The target is a bacterial 4Fe-4S ferredoxin, a small iron-sulfur protein of a family known for carrying electrons.

Its sequence is: MTKQKPKGTRKKKCIVEINREWCKGCGICIAFCPKGALTGGDDDKACWSPENCICCGACELRCPDMAIEVKQE

The binder is an antibody Fv, which starts as: VH: QVQLVQSGAEVKKPGSSVKVSCKASGGTSRYYAISWVRQAPGQGLEWMGGILPSFGLTNYAQKFQGRVTITADESTSTAYMELSSLRSEDTAVYYCARLDLYGGRLAFDYWGRGTLVTVSS VL: DIQMTQSPSTLSASVGDRVTITCRASEGIYNYLAWYQQKPGKAPKLLIYKASNLHSGVPSRFSGSRSGTEFTLTISSLQPDDFATYYCQQLHTSLTTFGGGTKVEIK

Predicted complex (target, then binder):
Amino acid sequence: MTKQKPKGTRKKKCIVEINREWCKGCGICIAFCPKGALTGGDDDKACWSPENCICCGACELRCPDMAIEVKQE
Amino acid sequence: QVQLVQSGAEVKKPGSSVKVSCKASGGTSRYYAISWVRQAPGQGLEWMGGILPSFGLTNYAQKFQGRVTITADESTSTAYMELSSLRSEDTAVYYCARLDLYGGRLAFDYWGRGTLVTVSS
Amino acid sequence: DIQMTQSPSTLSASVGDRVTITCRASEGIYNYLAWYQQKPGKAPKLLIYKASNLHSGVPSRFSGSRSGTEFTLTISSLQPDDFATYYCQQLHTSLTTFGGGTKVEIK
Repeated sequence: MTKQKPKGTRKKKCIVEINREWCKGCGICIAFCPKGALTGGDDDKACWSPENCICCGACELRCPDMAIEVKQE
Repeated sequence: QVQLVQSGAEVKKPGSSVKVSCKASGGTSRYYAISWVRQAPGQGLEWMGGILPSFGLTNYAQKFQGRVTITADESTSTAYMELSSLRSEDTAVYYCARLDLYGGRLAFDYWGRGTLVTVSS
Repeated sequence: DIQMTQSPSTLSASVGDRVTITCRASEGIYNYLAWYQQKPGKAPKLLIYKASNLHSGVPSRFSGSRSGTEFTLTISSLQPDDFATYYCQQLHTSLTTFGGGTKVEIK
């Protein structure tokens, strides 16, 4: 059974979590997010903005520190 | 040290395509990322897009989306930028530059010498 | 996209002058800003990364600073080799952008 979304529902939804203890601040996810949804923060580590995110999962798959998890909602 | 060697100057007609190469040599980090920046005569720097070849990751400036294709051949350490549907406004020097990712510096630390592409009838 | 507004567009100065170039971001970018020097017919050269860190081999007369969204490149005592065009660049997002440039000319 397919899930019908109400009018005004956001596009594809997910939660992107960055484990700040594991992240070493390499900047790959920041530099190559196709929608600019990951930005550099005060601690040189990635910060996620849900507004532009398309939930593609590239950041999770390619993080060398395994610090990013993309959770589908 | 890191050197970025670009292909030579090109003269193209409107409507055609150009493909510029950028070969990286010398000491490299575990991952290299190559970006493309152009500069029209008397104008400023304009970022076009970039590639991280080991992961197959590309990104493009919105202005060039649909006209630019950036690829890489890891076996030769060479990146390519192809710009299609050329117009006279595309006359520029095209640079490749390395994006320094390690240490979180995020800057273009090495640049090629540039490739002049002239688009004229 | 994040807009980088660079000023002045042209600056005339003499050897020995203190030169200040400003770059303002349209939104917060923390310290993710680089400065480049470009001479005619040459590729840009990295001067400063992360707003204030001097790139290896760059003379100490160059410095960078940040106040909020305003970034400043300073040359403490201009040398003949410093007549060039200077660009800022934000790298806060993957959609990086350059300022319009500042040409430093001999007075």

The site includes a helical patch with the hydrophobic I28, I30, A31 and F32, a loop from C33 to G36, and a strand bearing T39, G40 and G41. C26, D44 and R62 also belong to it. Residues are numbered sequentially along each chain, and antibody residues are marked heavy-chain or light-chain.

Every structure and binding verdict here is computed, and none is measured. Each candidate is compared with the parent, the best design up to that point. The first parent is the starting antibody, which has no reliably predicted position on the target.

Is light-chain T93G, in CDR-L3, positive, negative or null for predicted affinity? Negative, most likely. Glycine removes a small polar side chain and makes the backbone more flexible, but neither version docks convincingly, so contacts cannot explain the decline. The parent stays.

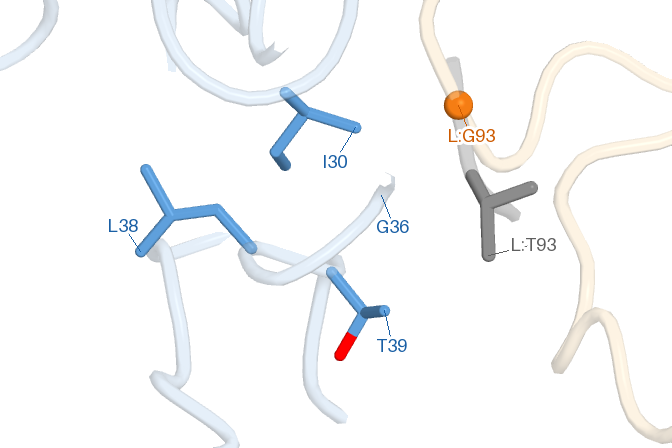
Light-chain T93G near target I30, G36, L38 and T39, with the old side chain gray, the new one orange and target residues blue. Each close-up shows one of several predicted models, with close polar atoms joined by dashes; the text follows the consensus of the predictions, so the two can differ.

What do heavy-chain L57F in CDR-H2 and G104Y in CDR-H3 do to the interaction? They tighten it in the model, and a credible complex appears. Heavy-chain F57 rests against target I28, F32 and R62, a plausible home for an aromatic ring. Heavy-chain Y104 lies against target G25 and D44 and hydrogen-bonds to the D44 backbone. Either change could be responsible, and both enter the parent.

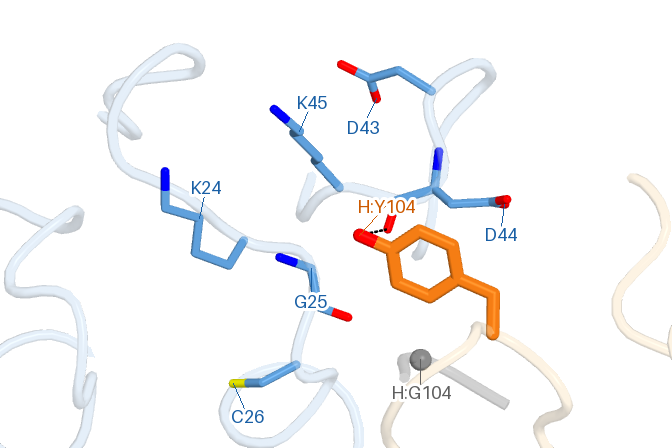
Heavy-chain G104Y with target K24, G25, C26 and D44.

Does binding improve with heavy-chain Y31F in CDR-H1 and light-chain S94N in CDR-L3? No, predicted binding declines sharply. In the parent, heavy-chain Y31 meets target C26 and I28, while light-chain S94 nestles against A31 and F32 and hydrogen-bonds to the backbones of I30 and C33. The candidate has no dependable placement. Asparagine may crowd this spot, or the tyrosine hydroxyl may be missed. Neither change is kept.

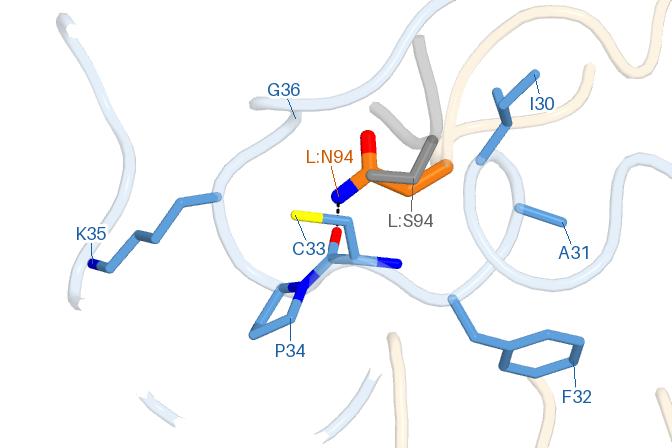
Light-chain S94N with target I30, A31, F32 and C33.

Should heavy-chain Y31I with F55I, in CDR-H2, be considered a downgrade? Yes, a large predicted downgrade. Both original rings touch target I28, and heavy-chain Y31 also covers C26. With two isoleucines the docking becomes uncertain, perhaps because short, branched side chains cannot cover the same surface. The parent stands.

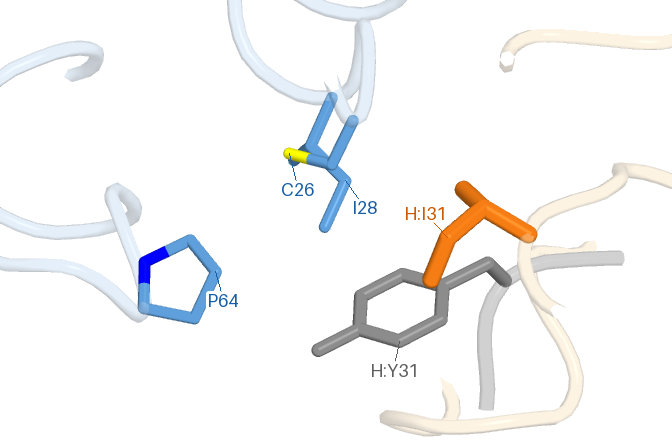
Heavy-chain Y31I with target C26, I28 and P64.

How does light-chain S94G rate for affinity? Positive, the prediction says. Glycine gives up serine's contacts with target A31, F32 and C33 but keeps the backbone-to-backbone hydrogen bond with I30. Nearby, light-chain H92 gains hydrogen bonds to the target G40 backbone and light-chain T93 reaches G36, although heavy-chain A33 and F55 lose contact with F32 and I28, respectively. Removing the side chain seems to let CDR-L3 settle better. This candidate becomes the parent.

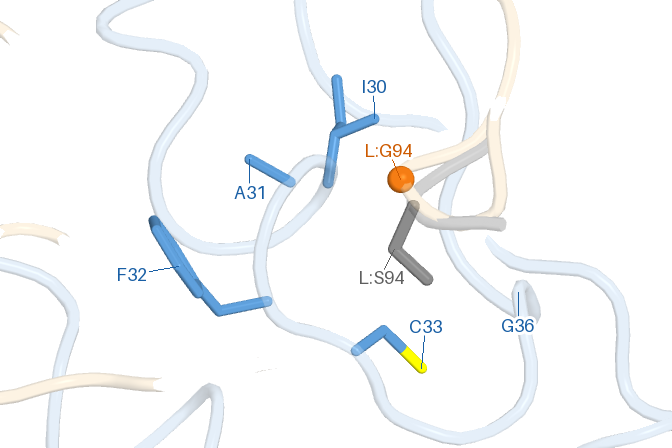
Light-chain S94G with target I30, A31, F32 and C33.

What does light-chain H92Y, also in CDR-L3, do to the interaction? It is predicted to tighten it. Like histidine, tyrosine lies over target T39 and G40 and pairs its backbone with that of G40. It trades histidine's other bond to G40 for a hydrogen bond with T39, and light-chain Y32 gains contact with G41. A flat ring with a polar tip appears to suit this glycine-rich strand. The change is carried forward.

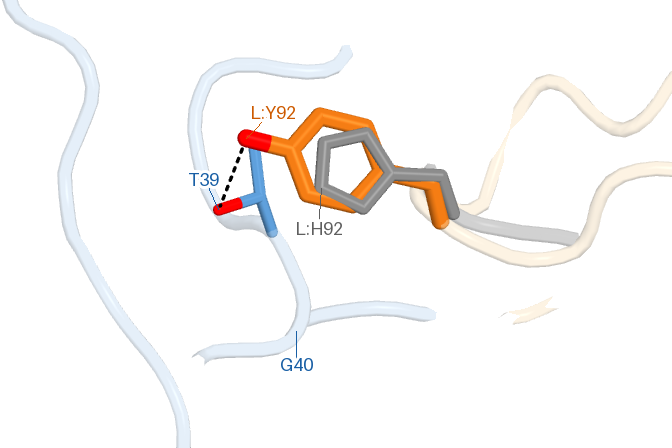
Light-chain H92Y with target T39 and G40.

Has the light-chain G94L version improved on the parent? No, modelled binding falls steeply. Glycine holds the loop against the target I30 backbone, whereas the leucine candidate finds no trustworthy fit. Since even serine fares worse than glycine, the likely problem is lack of room. Glycine stays.

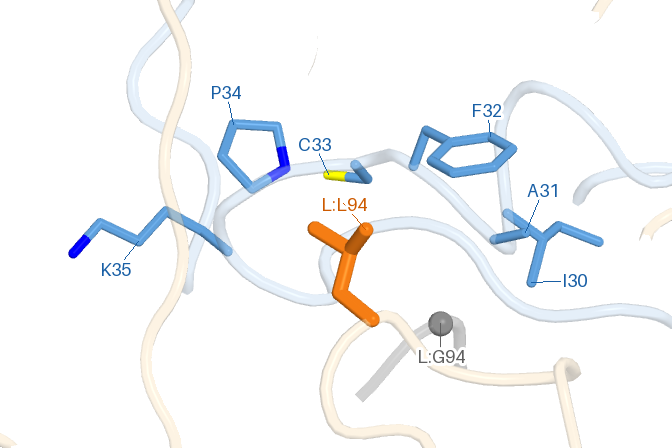
Light-chain G94L with target I30, A31, F32 and C33.

Is heavy-chain Y31W a downgrade? No, it is essentially a lateral move in the prediction. Tryptophan keeps tyrosine's contacts with target C26 and I28 and extends to P64, while heavy-chain Y104 picks up contact with K24 and a hydrogen bond to its backbone. The position evidently accepts a larger ring, but the extra contacts bring no clear benefit, and tyrosine remains.

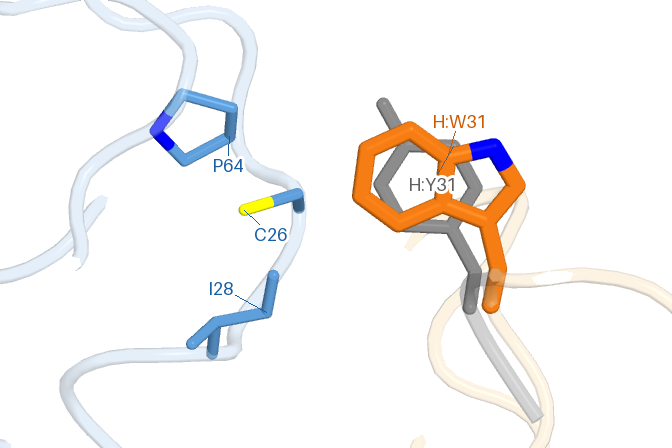
Heavy-chain Y31W with target C26, I28 and P64.

Are heavy-chain L52F, in CDR-H2, and light-chain Y92F together positive, negative or null for predicted affinity? Strongly negative, most likely. Heavy-chain F52 meets target I28 and F32 just as leucine does, and heavy-chain A33 regains F32. Light-chain F92 keeps its place on T39 and G40 but, lacking a hydroxyl, loses the hydrogen bond to T39. That loss is a plausible cause, though crowding by the new heavy-chain ring cannot be excluded. Both changes are dropped.

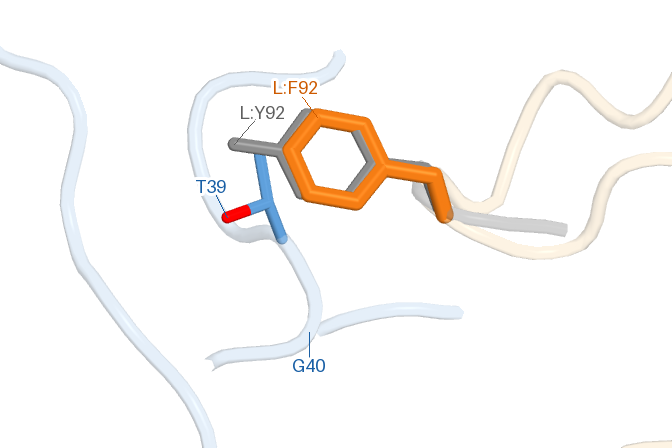
Light-chain Y92F with target T39 and G40.

What happens to the interaction with light-chain Y32G in CDR-L1 and L95W in CDR-L3? It loosens greatly in the model. The parent's light-chain Y32 covers target G40 and G41 and hydrogen-bonds to the G41 backbone, while light-chain L95 leans on K35 and G36. One change strips away a ring and the other adds considerable bulk, so either might explain why no clear binding mode survives. The parent is unchanged.

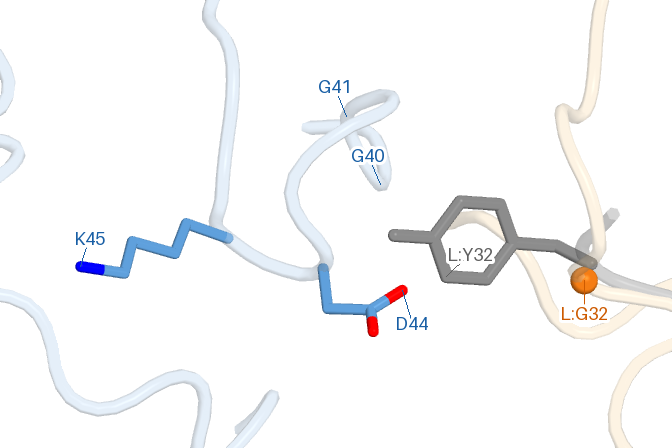
Light-chain Y32G, laid onto the parent's pose, with target G40, G41, D44 and K45.

Does binding improve when heavy-chain F57L and light-chain G94S restore two starting residues? No, it is predicted to decline substantially. Leucine still meets target F32 and R62 but misses I28. Serine keeps the I30 bond and recovers A31 and C33, yet light-chain T93 leaves G36 and heavy-chain N59 loses its bond to the C33 backbone. Other heavy-chain contacts shuffle. The result agrees with the earlier preference for glycine, but leaves the phenylalanine's own share unknown. Neither reversal is adopted.

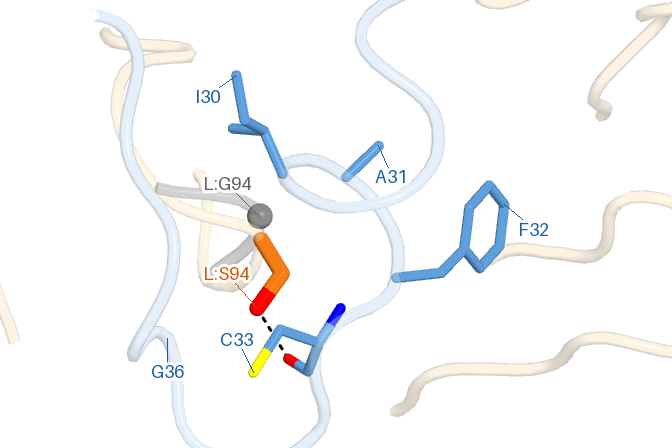
Light-chain G94S with target I30, A31, F32 and C33.

Should heavy-chain F57Y with light-chain G94L count as a downgrade? Yes, a severe one by computation. The parent's heavy-chain ring sits on target I28, F32 and R62, and its light-chain glycine bonds to I30, but the candidate cannot be placed with confidence. Light-chain G94L does this on its own, so little can be learned about the added hydroxyl. The parent holds.

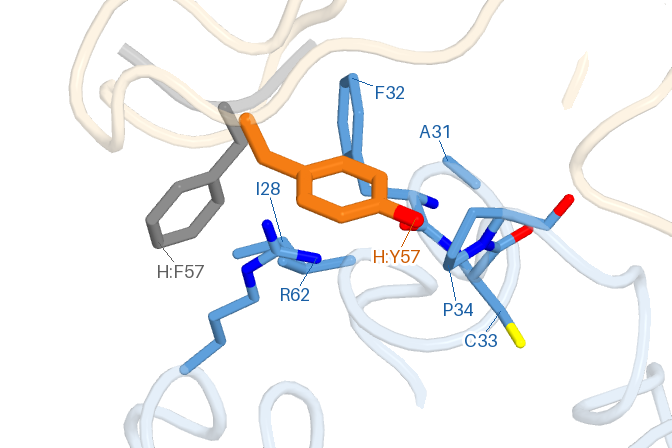
Heavy-chain F57Y, laid onto the parent's pose, with target I28, F32 and R62.

How does light-chain Y92L rate for predicted affinity? Very negative, most likely. Leucine loses all of tyrosine's contacts with target T39 and G40 and touches G36 instead. The antibody shifts: heavy-chain N59 loses its bonds to the A31 and C33 backbones, and light-chain Y30 leaves G41. New heavy-chain contacts with F32 and P64 do not compensate. Tyrosine appears to anchor the wider interface, and it is retained.

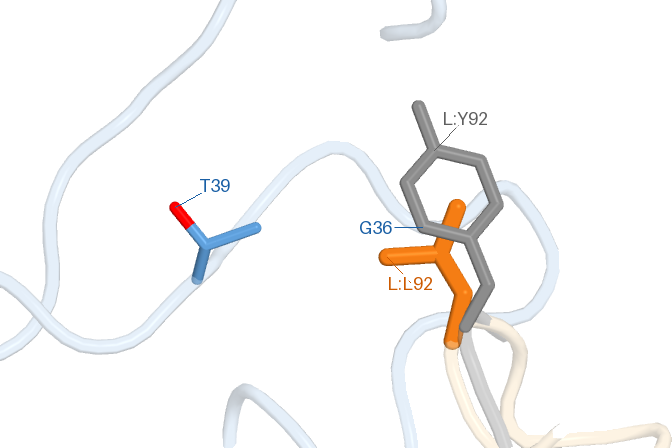
Light-chain Y92L, with the parent laid onto the new pose, beside target G36 and T39.

What does light-chain L95R do to the interaction? It loosens it considerably, according to the model. Arginine exchanges leucine's packing against target K35 and G36 for a hydrogen bond to the P34 backbone. Light-chain T93 loses G36 and heavy-chain Y31 loses C26, although heavy-chain Y104 gains K24. A positive charge beside a lysine may be a poor substitute for snug nonpolar contact. Leucine stays.

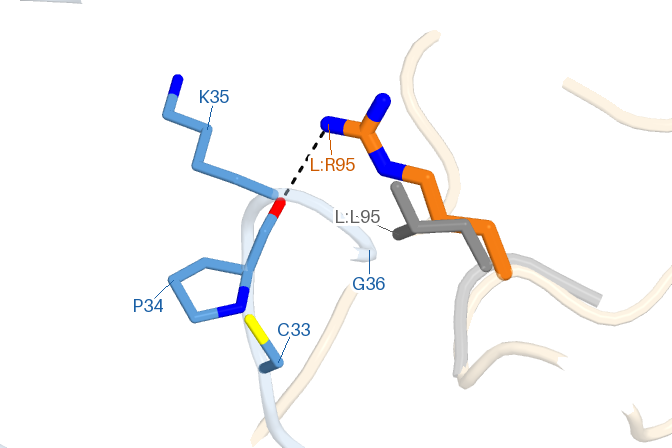
Light-chain L95R with target P34, K35 and G36.

Is binding better with light-chain Y32F and Y92W? No, it is expected to be much weaker. The parent's two tyrosines hydrogen-bond to target G41 and T39, respectively, and cover the strand around G40. Both replacements are aromatic but lack a hydroxyl, and the candidate has no well-defined docking. Lost hydrogen bonds or tryptophan's bulk could be the reason. Both tyrosines remain.

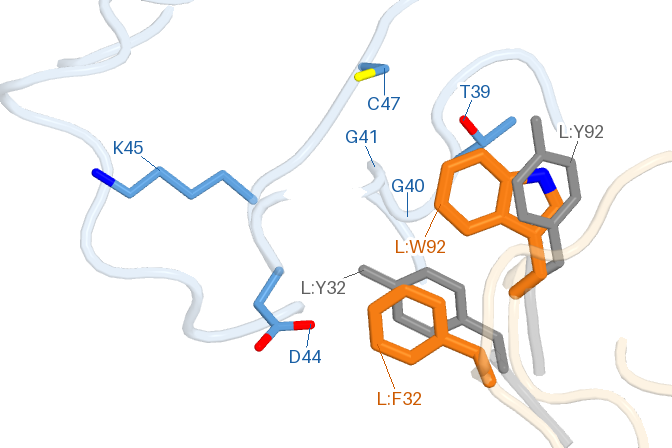
Light-chain Y32F and Y92W, laid onto the parent's pose, with target T39, G40 and G41.

Are heavy-chain D100R in CDR-H3 and light-chain T96Y in CDR-L3 a downgrade? No, they are a predicted upgrade. Neither original residue contacts the target consistently, nor does the new arginine, and the new tyrosine only grazes A31. The contacts do not explain the gain, which might come from altered charge or better support for the loops. Both changes join the parent.

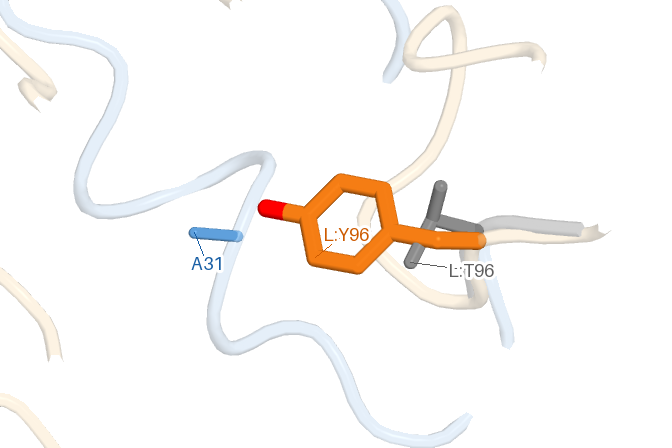
Light-chain T96Y with target A31.

Is the pairing of heavy-chain L101F, in CDR-H3, and light-chain Y92W positive, negative or null for affinity? Heavily negative, the prediction suggests. In the parent, heavy-chain L101 presses on target I28 and light-chain Y92 grips T39 and G40. Enlarging both leaves the complex unresolved. This tryptophan has now appeared in two such candidates, which casts suspicion on it without isolating it. Neither change is taken up.

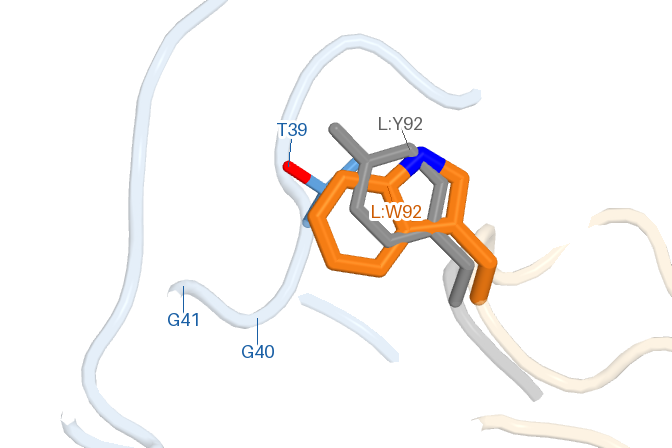
Light-chain Y92W with target T39, G40 and G41.

What do heavy-chain T58V, in CDR-H2, and L101V do to the interaction? They loosen it in the prediction. Heavy-chain T58 only brushes target F32, and its replacement brushes F32 and R62. Heavy-chain V101 trades leucine's firm contact with I28 for glancing ones with G25 through I28 and with A31. Valine may be too short there, though the two changes are not separated. The parent is kept.

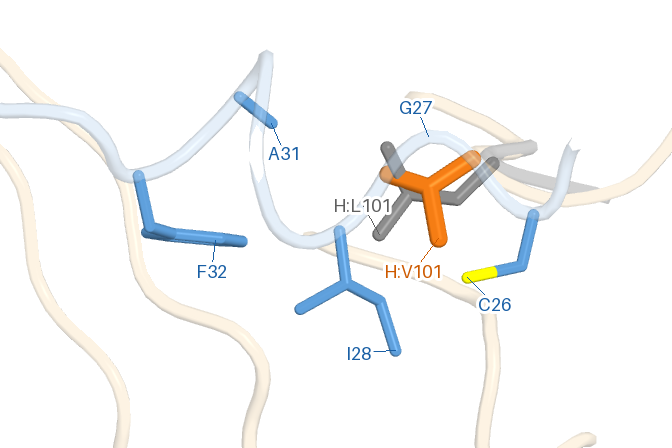
Heavy-chain L101V with target C26, G27, I28 and A31.

The best design overall carries heavy-chain L57F, D100R and G104Y with light-chain H92Y, S94G and T96Y. It has a confidently modelled interface and is predicted to bind far better than the starting antibody.

Its sequence is: VH: QVQLVQSGAEVKKPGSSVKVSCKASGGTSRYYAISWVRQAPGQGLEWMGGILPSFGFTNYAQKFQGRVTITADESTSTAYMELSSLRSEDTAVYYCARLRLYGYRLAFDYWGRGTLVTVSS VL: DIQMTQSPSTLSASVGDRVTITCRASEGIYNYLAWYQQKPGKAPKLLIYKASNLHSGVPSRFSGSRSGTEFTLTISSLQPDDFATYYCQQLYTGLYTFGGGTKVEIK

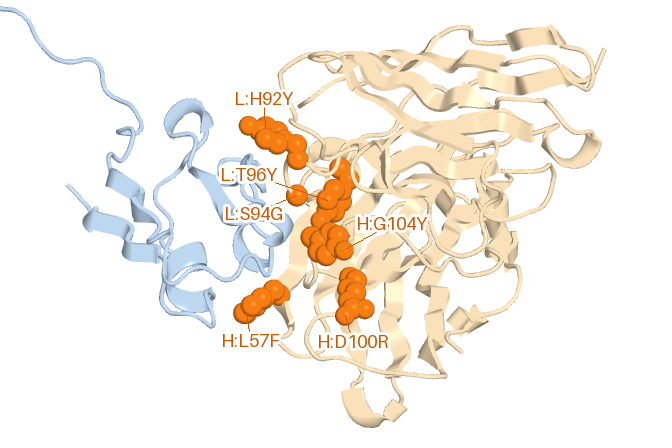
The final complex, with the target pale blue, the binder pale orange and side chains that differ from the start as orange spheres.

For this target, the predictions favor hydrophobic cover over I28 and F32, supplied by heavy-chain L52, F57 and L101. Aromatic heavy-chain Y31 and Y102 meet target C26, with tryptophan about as good at heavy-chain position 31. Polar heavy-chain N59 secures the target backbone at A31 and C33.

Along the target's T39 to D42 stretch, they favor tyrosines that lie flat and can hydrogen-bond. Light-chain Y92 has the clearest support, with light-chain Y30 and Y32 alongside, while light-chain K50 forms a salt bridge to target D44. CDR-L3 does best with glycine at position 94, bonded to the target I30 backbone and flanked by light-chain T93 and L95 against the K35 and G36 loop.

The clearest things to avoid are bulk at light-chain 94, leucine at light-chain 92 and arginine at light-chain 95. Removing the hydroxyl at light-chain 92 or shortening heavy-chain 101 also looks unfavorable, though that evidence comes from paired changes.